Tuning a nanobody against a DUF2591 domain-containing protein

The target is a DUF2591 domain-containing protein, shown here with this sequence: MTKIKTSELTGKALDWAVAVALGHEVKVRGWQDITDTLDPVEDAEMIAFHRERKTVRVSARQLPGSGMWPNPKYSTDWAQGGPIIEREEIGFFQKKDEGYCQAAKPGAEFVRRGPTPLIAAMRCFVASKLGDEVDVPEELL

The starting binder is a nanobody, numbered sequentially along its chain: QVQLQESGGGLVQPGGSLRLSCAASGSKVSKMYVGWYRQPPGKQREWVATINIGGDTDYADSVKGRFAISRDNAKNTVYLQMNDLKPEDTAVYYCNADYFLLESWGQGTQVTVSS

Predicted starting complex, target first:
Amino acid sequence: MTKIKTSELTGKALDWAVAVALGHEVKVRGWQDITDTLDPVEDAEMIAFHRERKTVRVSARQLPGSGMWPNPKYSTDWAQGGPIIEREEIGFFQKKDEGYCQAAKPGAEFVRRGPTPLIAAMRCFVASKLGDEVDVPEELL
Amino acid sequence: QVQLQESGGGLVQPGGSLRLSCAASGSKVSKMYVGWYRQPPGKQREWVATINIGGDTDYADSVKGRFAISRDNAKNTVYLQMNDLKPEDTAVYYCNADYFLLESWGQGTQVTVSS
Repeated sequence: MTKIKTSELTGKALDWAVAVALGHEVKVRGWQDITDTLDPVEDAEMIAFHRERKTVRVSARQLPGSGMWPNPKYSTDWAQGGPIIEREEIGFFQKKDEGYCQAAKPGAEFVRRGPTPLIAAMRCFVASKLGDEVDVPEELL
Repeated sequence: QVQLQESGGGLVQPGGSLRLSCAASGSKVSKMYVGWYRQPPGKQREWVATINIGGDTDYADSVKGRFAISRDNAKNTVYLQMNDLKPEDTAVYYCNADYFLLESWGQGTQVTVSS
């Protein structure tokens, strides 16, 4: 686990932090976690693909025991991030001439910036729930 | 890469039925964990049902007894039979597949339950 400023979270690390802030069960799944379930002859190409790329992904589930571990995409998928923005009353604006978006909760609280509205808003949400720094698995950085 | 295409959504009255389809390509559904999720208006996406590689099924409490997930390996398709539909079942329904860390989502199909 590595401590990262919420103002700097992006990609898988930001999506991890959002899932944690939502109270979801989270884990990292990697190519090493699937090696024993693959057939070394029939699945040789799949094994080589994952091993070469050191595949890792965020896995999160809302309900314990559901059997599914979807990969959260809150910071890049409006269908996932938009409901958070709406529920948390997060406002944002774009300053395209300055190359950033800014997001905040009512009263200009938890102000965060990012290259997109979703990234800015998800940083704002994470800051509001987890503070200015969060611990993230080093595999996600 | 596994690709998923949902179909079968629509407008239905309370108490009605729909069958959703999730057609897969790129690999066999018999080698995947396949699930249905739904996203009600303004809410987060929620898990509905799962069928595992071995064909075992599981359901969210809110749909158990009303919904049935099944698989047709010959058609490479997973189904969600939805019976006794209620207004709270209104959502975009998504198919999800996990094929050895390769995750795919369909584009979603709208289900609207209204008088």

Every structure and binding outcome here is computed, and none comes from an assay.

Problem: The binder's L101, in the CDR3 loop, rests against the target's R29, G30, I34 and T55, and its backbone hydrogen-bonds to R57. Would you predict a stronger or weaker binder with L101->S?

Solution: Much weaker. The candidate has no reliable modelled placement on the target. Small, polar serine probably cannot fill the space that leucine occupies.

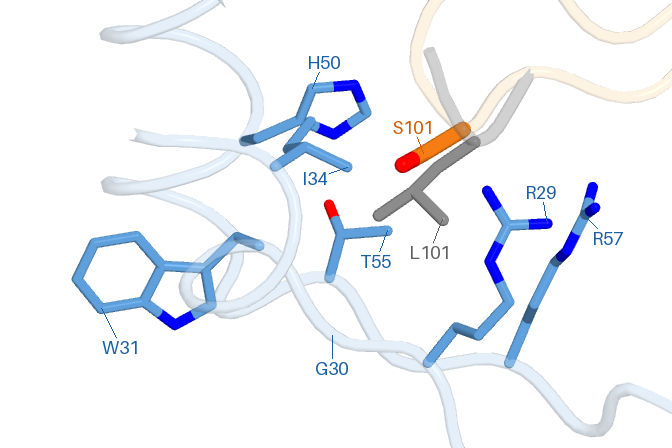
L101->S laid onto the earlier pose near the target's R29, G30, I34 and R57, with the old side chain gray, the new one orange and target residues blue. These views use one predicted model apiece and draw its polar contacts as dashes; the text counts only contacts that most of the models share.

Problem: The binder's D58, in CDR2, only grazes the target's G65. Would the D58->E candidate be expected to lose grip?

Solution: No, its predicted grip tightens, and it becomes the running best. Glutamate keeps the charge and reaches a little farther, brushing the target's S66 as well as G65. Such light contact does not really explain the gain.

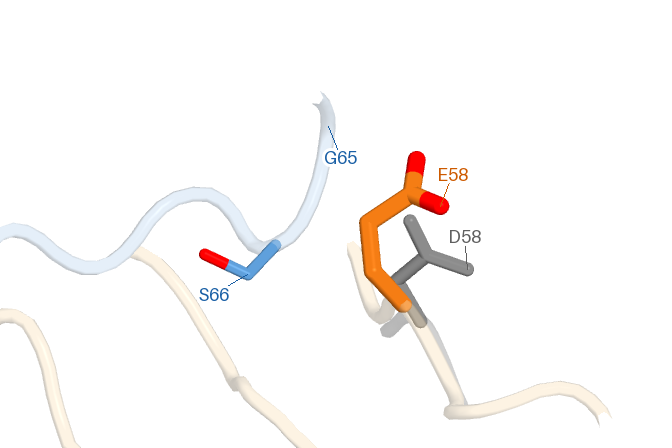
D58->E beside the target's G65 and S66.

Problem: In CDR3, the binder's E103 lies against the target's P70 and N71 and hydrogen-bonds to the N71 backbone. How does E103->W stack up against the running best on predicted binding?

Solution: Far behind it, with no dependable binding arrangement. Tryptophan replaces a flexible acid with a large, neutral ring system, which likely cannot reproduce glutamate's polar interactions.

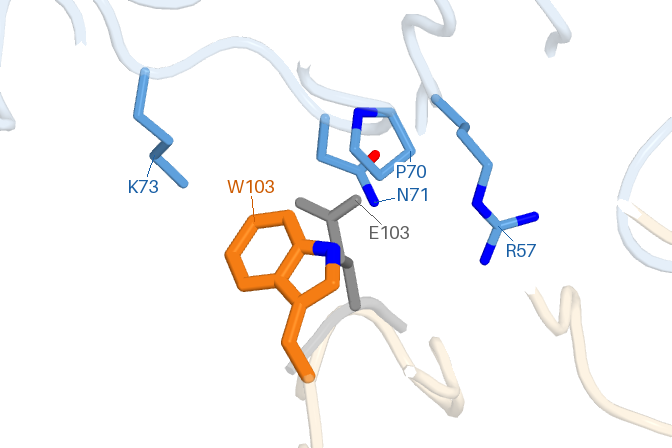
E103->W near the target's R57, P70, N71 and K73.

Problem: The binder's N96, early in CDR3, sits against the target's M68. Good or bad for predicted binding: N96->V?

Solution: Very bad. Valine still meets the target's M68, but the binder's T50 loses its hydrogen bond to the target's S66 backbone. That loss may contribute, though the contacts at position 96 itself do not account for the drop.

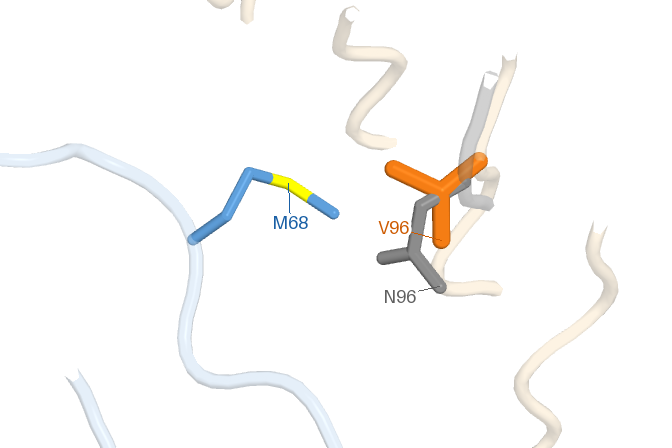
N96->V beside the target's M68.

Problem: E103->Y puts an aromatic ring where the binder's glutamate meets the target's P70 and N71. Up, down or flat: where does predicted binding go?

Solution: Sharply down, and the candidate finds no convincing position. Tyrosine can hydrogen-bond, but like tryptophan it seems a poor stand-in for the charge and shape of glutamate.

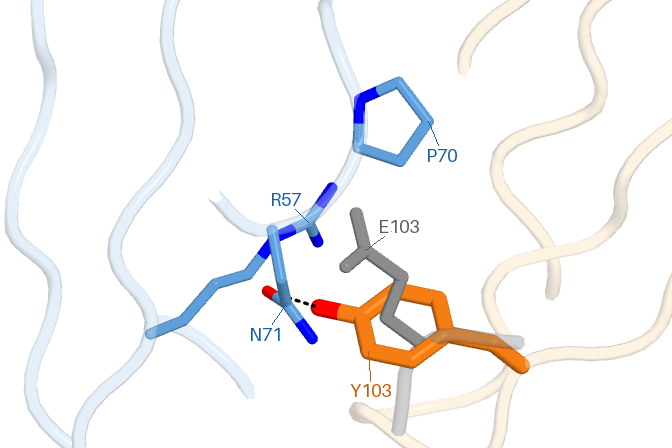
E103->Y near the target's R57, P70 and N71.

Problem: The binder's T50, in CDR2, hydrogen-bonds to the target's S66 backbone and touches M68. Its Y99 leans on the target's M46, and its L101 on the patch around R29 and G30. Would T50->I, Y99->P and L101->F together likely compromise the hold?

Solution: Yes, the predicted hold suffers badly, and no trustworthy complex emerges. Isoleucine lacks the hydroxyl, proline constrains the loop and phenylalanine adds bulk. Any of these could be responsible.

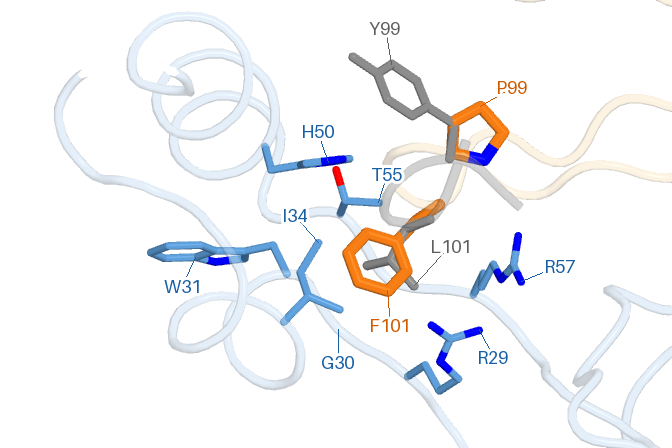
L101->F and Y99->P laid onto the earlier pose, with the target's R29, G30, H50 and R57.

Problem: The binder's L102, in CDR3, nestles against the target's M46, F49 and H50. Does L102->E make for a stronger or weaker predicted binder?

Solution: Stronger, and it becomes the running best. Glutamate gives up the target's F49 but keeps M46 and hydrogen-bonds to H50. The neighbours shift too: the binder's Y99 gains contact with the target's L38 and D43, including a hydrogen bond to D43. Meanwhile, the binder's F100 loses its backbone bond to the target's H50, and L101 loses the target's I34 and its backbone bond to R57. A polar partner for the histidine and a resettled loop plausibly outweigh those losses.

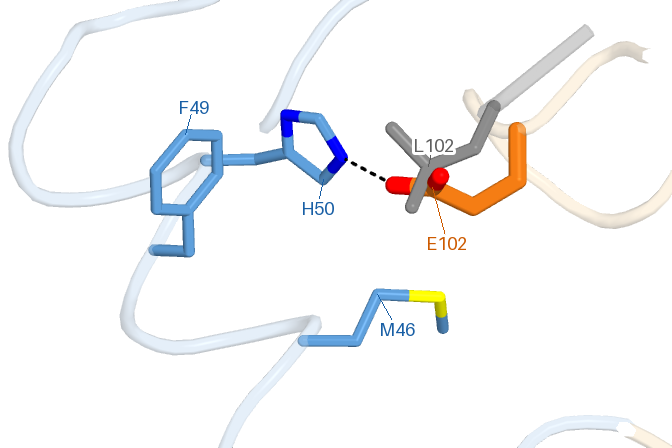
L102->E beside the target's M46, F49 and H50.

Problem: The binder's Y99 now lies along the target's L38, D43 and M46, hydrogen-bonding to D43 and the T37 backbone. Would Y99->N be expected to lose grip?

Solution: Yes, the predicted grip loosens greatly, leaving the placement uncertain. Asparagine can form hydrogen bonds, but it probably lacks both the reach and the broad ring face this site uses.

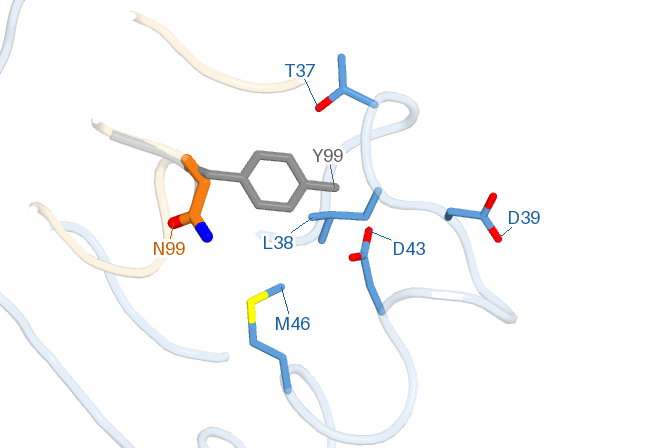
Y99->N laid onto the earlier pose near the target's T37, L38, D43 and M46.

Problem: The binder's L101 is now surrounded by the target's R29, G30, W31, H50 and T55. How does L101->Q compare with the running best on predicted binding?

Solution: It falls far behind, without a credible docked structure. Glutamine is close to leucine in size, which suggests that the site needs a nonpolar surface as well as volume.

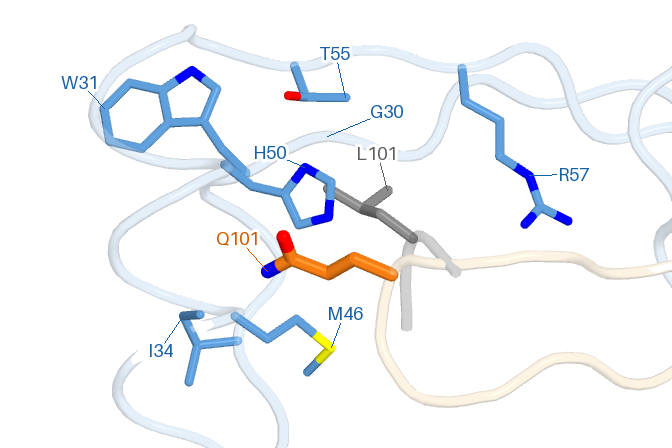
L101->Q laid onto the earlier pose near the target's G30, W31, H50 and T55.

Problem: The binder's E103 now touches the target's R57 as well as P70 and N71, and still bonds to the N71 backbone. Is E103->Q good or bad for predicted binding?

Solution: Very bad, with no reliable fit to the target. Glutamine keeps nearly the same shape while removing the charge, so attraction to the target's positive R57 is probably important.

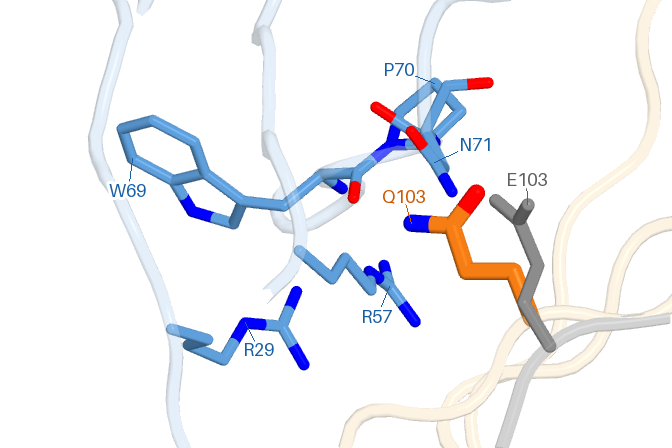
E103->Q laid onto the earlier pose near the target's R57, P70 and N71.

Problem: The binder's E58 skims the target's G65, its L101 fills the site by the target's W31 and H50, and its E103 meets the target's R57, P70 and N71. With E58->R, L101->T and E103->H, is predicted binding up, down or flat?

Solution: Far down, and the binder's position is unresolved. Losing the leucine and the acid at 103 echoes earlier setbacks, but the combination hides each substitution's share, including that of the charge reversal at 58.

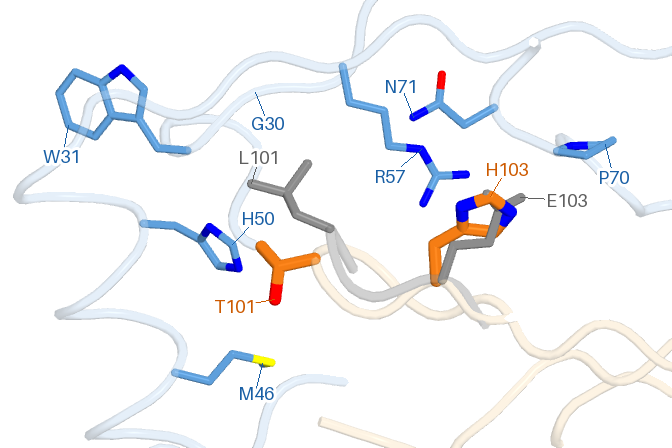
L101->T and E103->H laid onto the earlier pose near the target's W31, H50, R57 and N71.

Problem: L101->Y brings a ring to the spot where the binder's leucine meets the target's R29, G30, W31, H50 and T55. Is it likely to compromise the hold?

Solution: Yes, the predicted hold is far weaker, and no dependable arrangement appears. With smaller, similar-sized and larger replacements all faring poorly, the site seems to want leucine's shape and greasiness together.

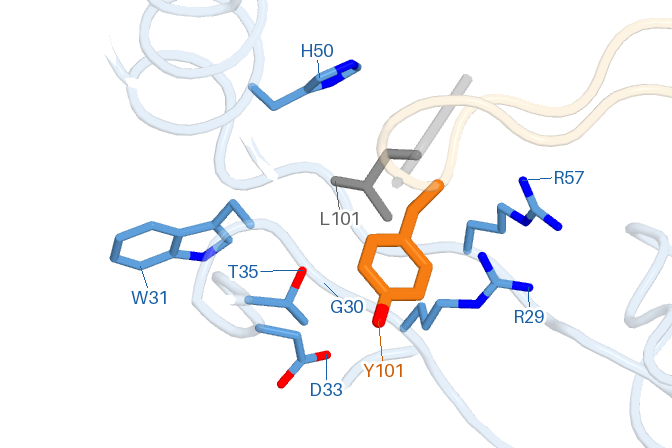
L101->Y laid onto the earlier pose near the target's R29, G30, W31 and H50.

Problem: The binder's T50 bonds to the target's S66 backbone and touches M68. Would you predict a stronger or weaker binder with T50->F?

Solution: Weaker. Phenylalanine settles against the target's G67 and M68, and the binder's E58 gains a hydrogen bond to the target's G67 backbone. These additions apparently do not repay the loss of threonine's bond to S66.

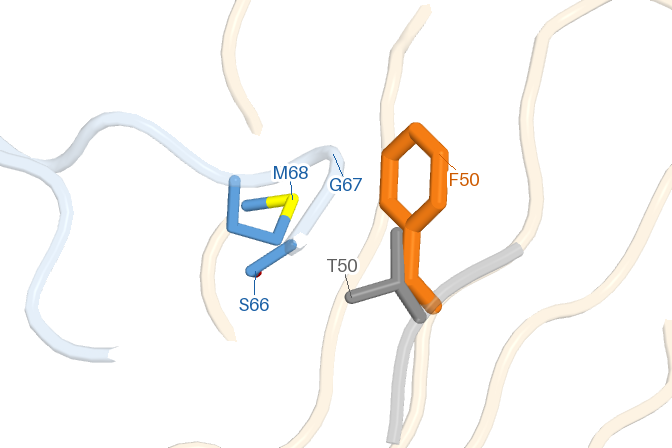
T50->F beside the target's S66, G67 and M68.

Problem: The binder's T57, in CDR2, has no lasting target contact, and its N96 touches the target's M68. Its F100, in CDR3, sits among the target's W31, I34, L38, M46 and H50, with a backbone bond to R29. Would T57->I, N96->I and F100->Y together be expected to lose grip?

Solution: No, the predicted grip tightens, and all three substitutions pass into the running best. The binder's I57 stays clear of the target, and I96 still meets the target's M68. Y100 keeps the old contacts, reaches the target's I47 and hydrogen-bonds to the W31 backbone. The new hydroxyl is a tempting explanation, but no candidate isolates it. Given valine's earlier result, the role of isoleucine at 96 is also unclear.

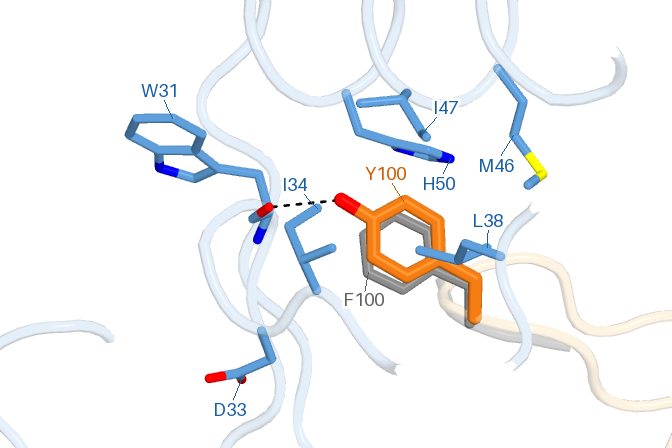
F100->Y among the target's W31, I34, L38, M46, I47 and H50.

Problem: In this running best, the binder's T50 still bonds to the target's S66 backbone and touches M68. How does T50->F stack up on predicted binding here?

Solution: Far behind. The ring again trades the S66 bond for contact with the target's G67 and M68. The binder's Q44 also loses its hydrogen bond to the target's R87, while the binder's Y99 loses its bond to the target's T37 backbone and its close fit against D43. The extra bulk may be nudging the whole nanobody out of position.

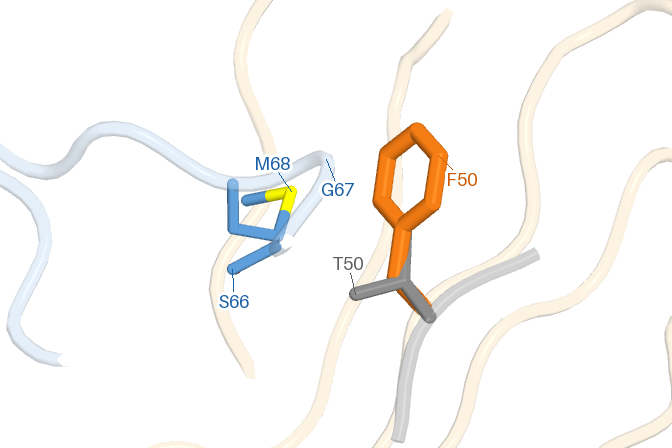
T50->F near the target's S66, G67 and M68.

Problem: The binder's I53, in CDR2, touches the target's T37, and its L101 fills the site by the target's W31 and H50. Its E103 now forms a salt bridge with the target's R57 alongside the N71 backbone bond. Good or bad for predicted binding: I53->T, L101->N and E103->G?

Solution: Very bad, with no convincing complex. Asparagine makes a nonpolar position polar, and glycine cannot form the salt bridge. Either could be enough, and the effect at 53 cannot be separated.

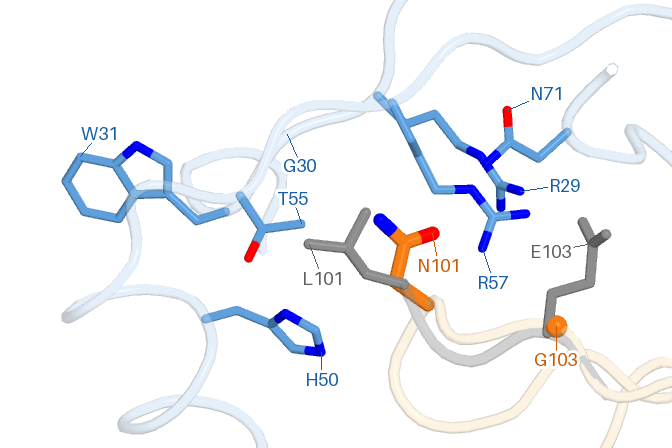
L101->N and E103->G laid onto the earlier pose near the target's W31, H50, R57 and N71.

Problem: The binder's D98, in CDR3, forms salt bridges with the target's R29 and R57. Does D98->T send predicted binding up, down or leave it flat?

Solution: Steeply down. Neutral threonine leaves the arginines and only brushes the target's M68. Next door, the binder's Y99 loses its bond to the target's T37 backbone and its close fit against L38 and D43. The aspartate probably both balances charge and holds the loop in place.

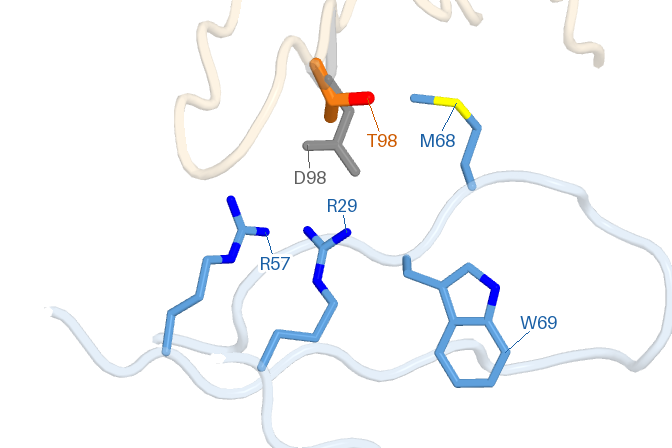
D98->T near the target's R29, R57 and M68.

Problem: The binder's Y33, in CDR1, makes only glancing contact with the target's G67 and M68. Would Y33->Q likely compromise the hold?

Solution: Unlikely; the predicted hold stays about the same, and the running best keeps its tyrosine. Glutamine hydrogen-bonds to the target's G67 backbone, which may simply offset the lost ring.

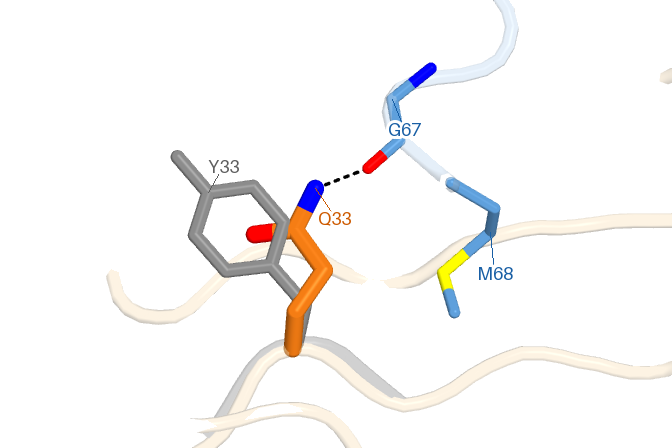
Y33->Q beside the target's G67 and M68.

The overall best carries T57->I, D58->E, N96->I, F100->Y and L102->E. Its modelled interface is confident, and its predicted binding is far better than that of the starting design.

Its sequence is: QVQLQESGGGLVQPGGSLRLSCAASGSKVSKMYVGWYRQPPGKQREWVATINIGGDIEYADSVKGRFAISRDNAKNTVYLQMNDLKPEDTAVYYCIADYYLEESWGQGTQVTVSS

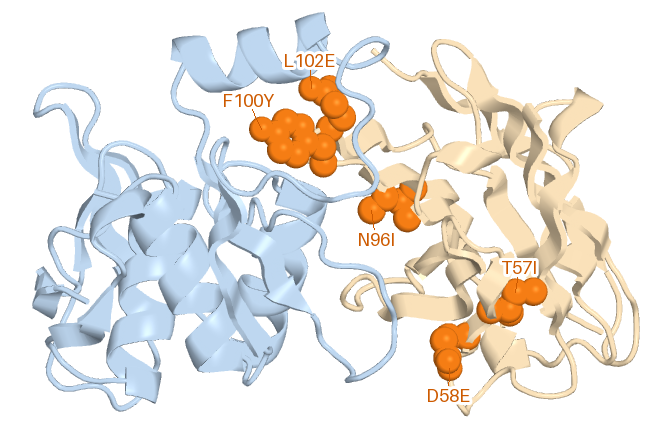
The whole final complex, with the target pale blue, the binder pale orange and the side chains that differ from the start as orange spheres.

The predictions favor a binder whose CDR3 carries the interface, with acids at 98 and 103 facing the target's arginines. Between them, they favor tyrosine at 99 to reach the target's T37 and D43, an aromatic ring at 100 among the target's W31, L38 and M46, leucine at 101, and glutamate at 102 to pair with the target's H50.

Around that loop, the modelled binder covers the target's M68 with Y37, W47, T50 and I96, and favors small, hydrogen-bonding threonine at 50 and glutamate over aspartate at 58. Its K31 pairs with the target's E42 and D43, while its Q39 and Q44 bond to the target's A79 backbone and R87, though none of these supporting residues is substituted here.

The predictions argue against neutralizing the binder's D98 or E103, shortening Y99, putting a polar or aromatic residue at 101, using valine at 96, or crowding position 50 with a ring.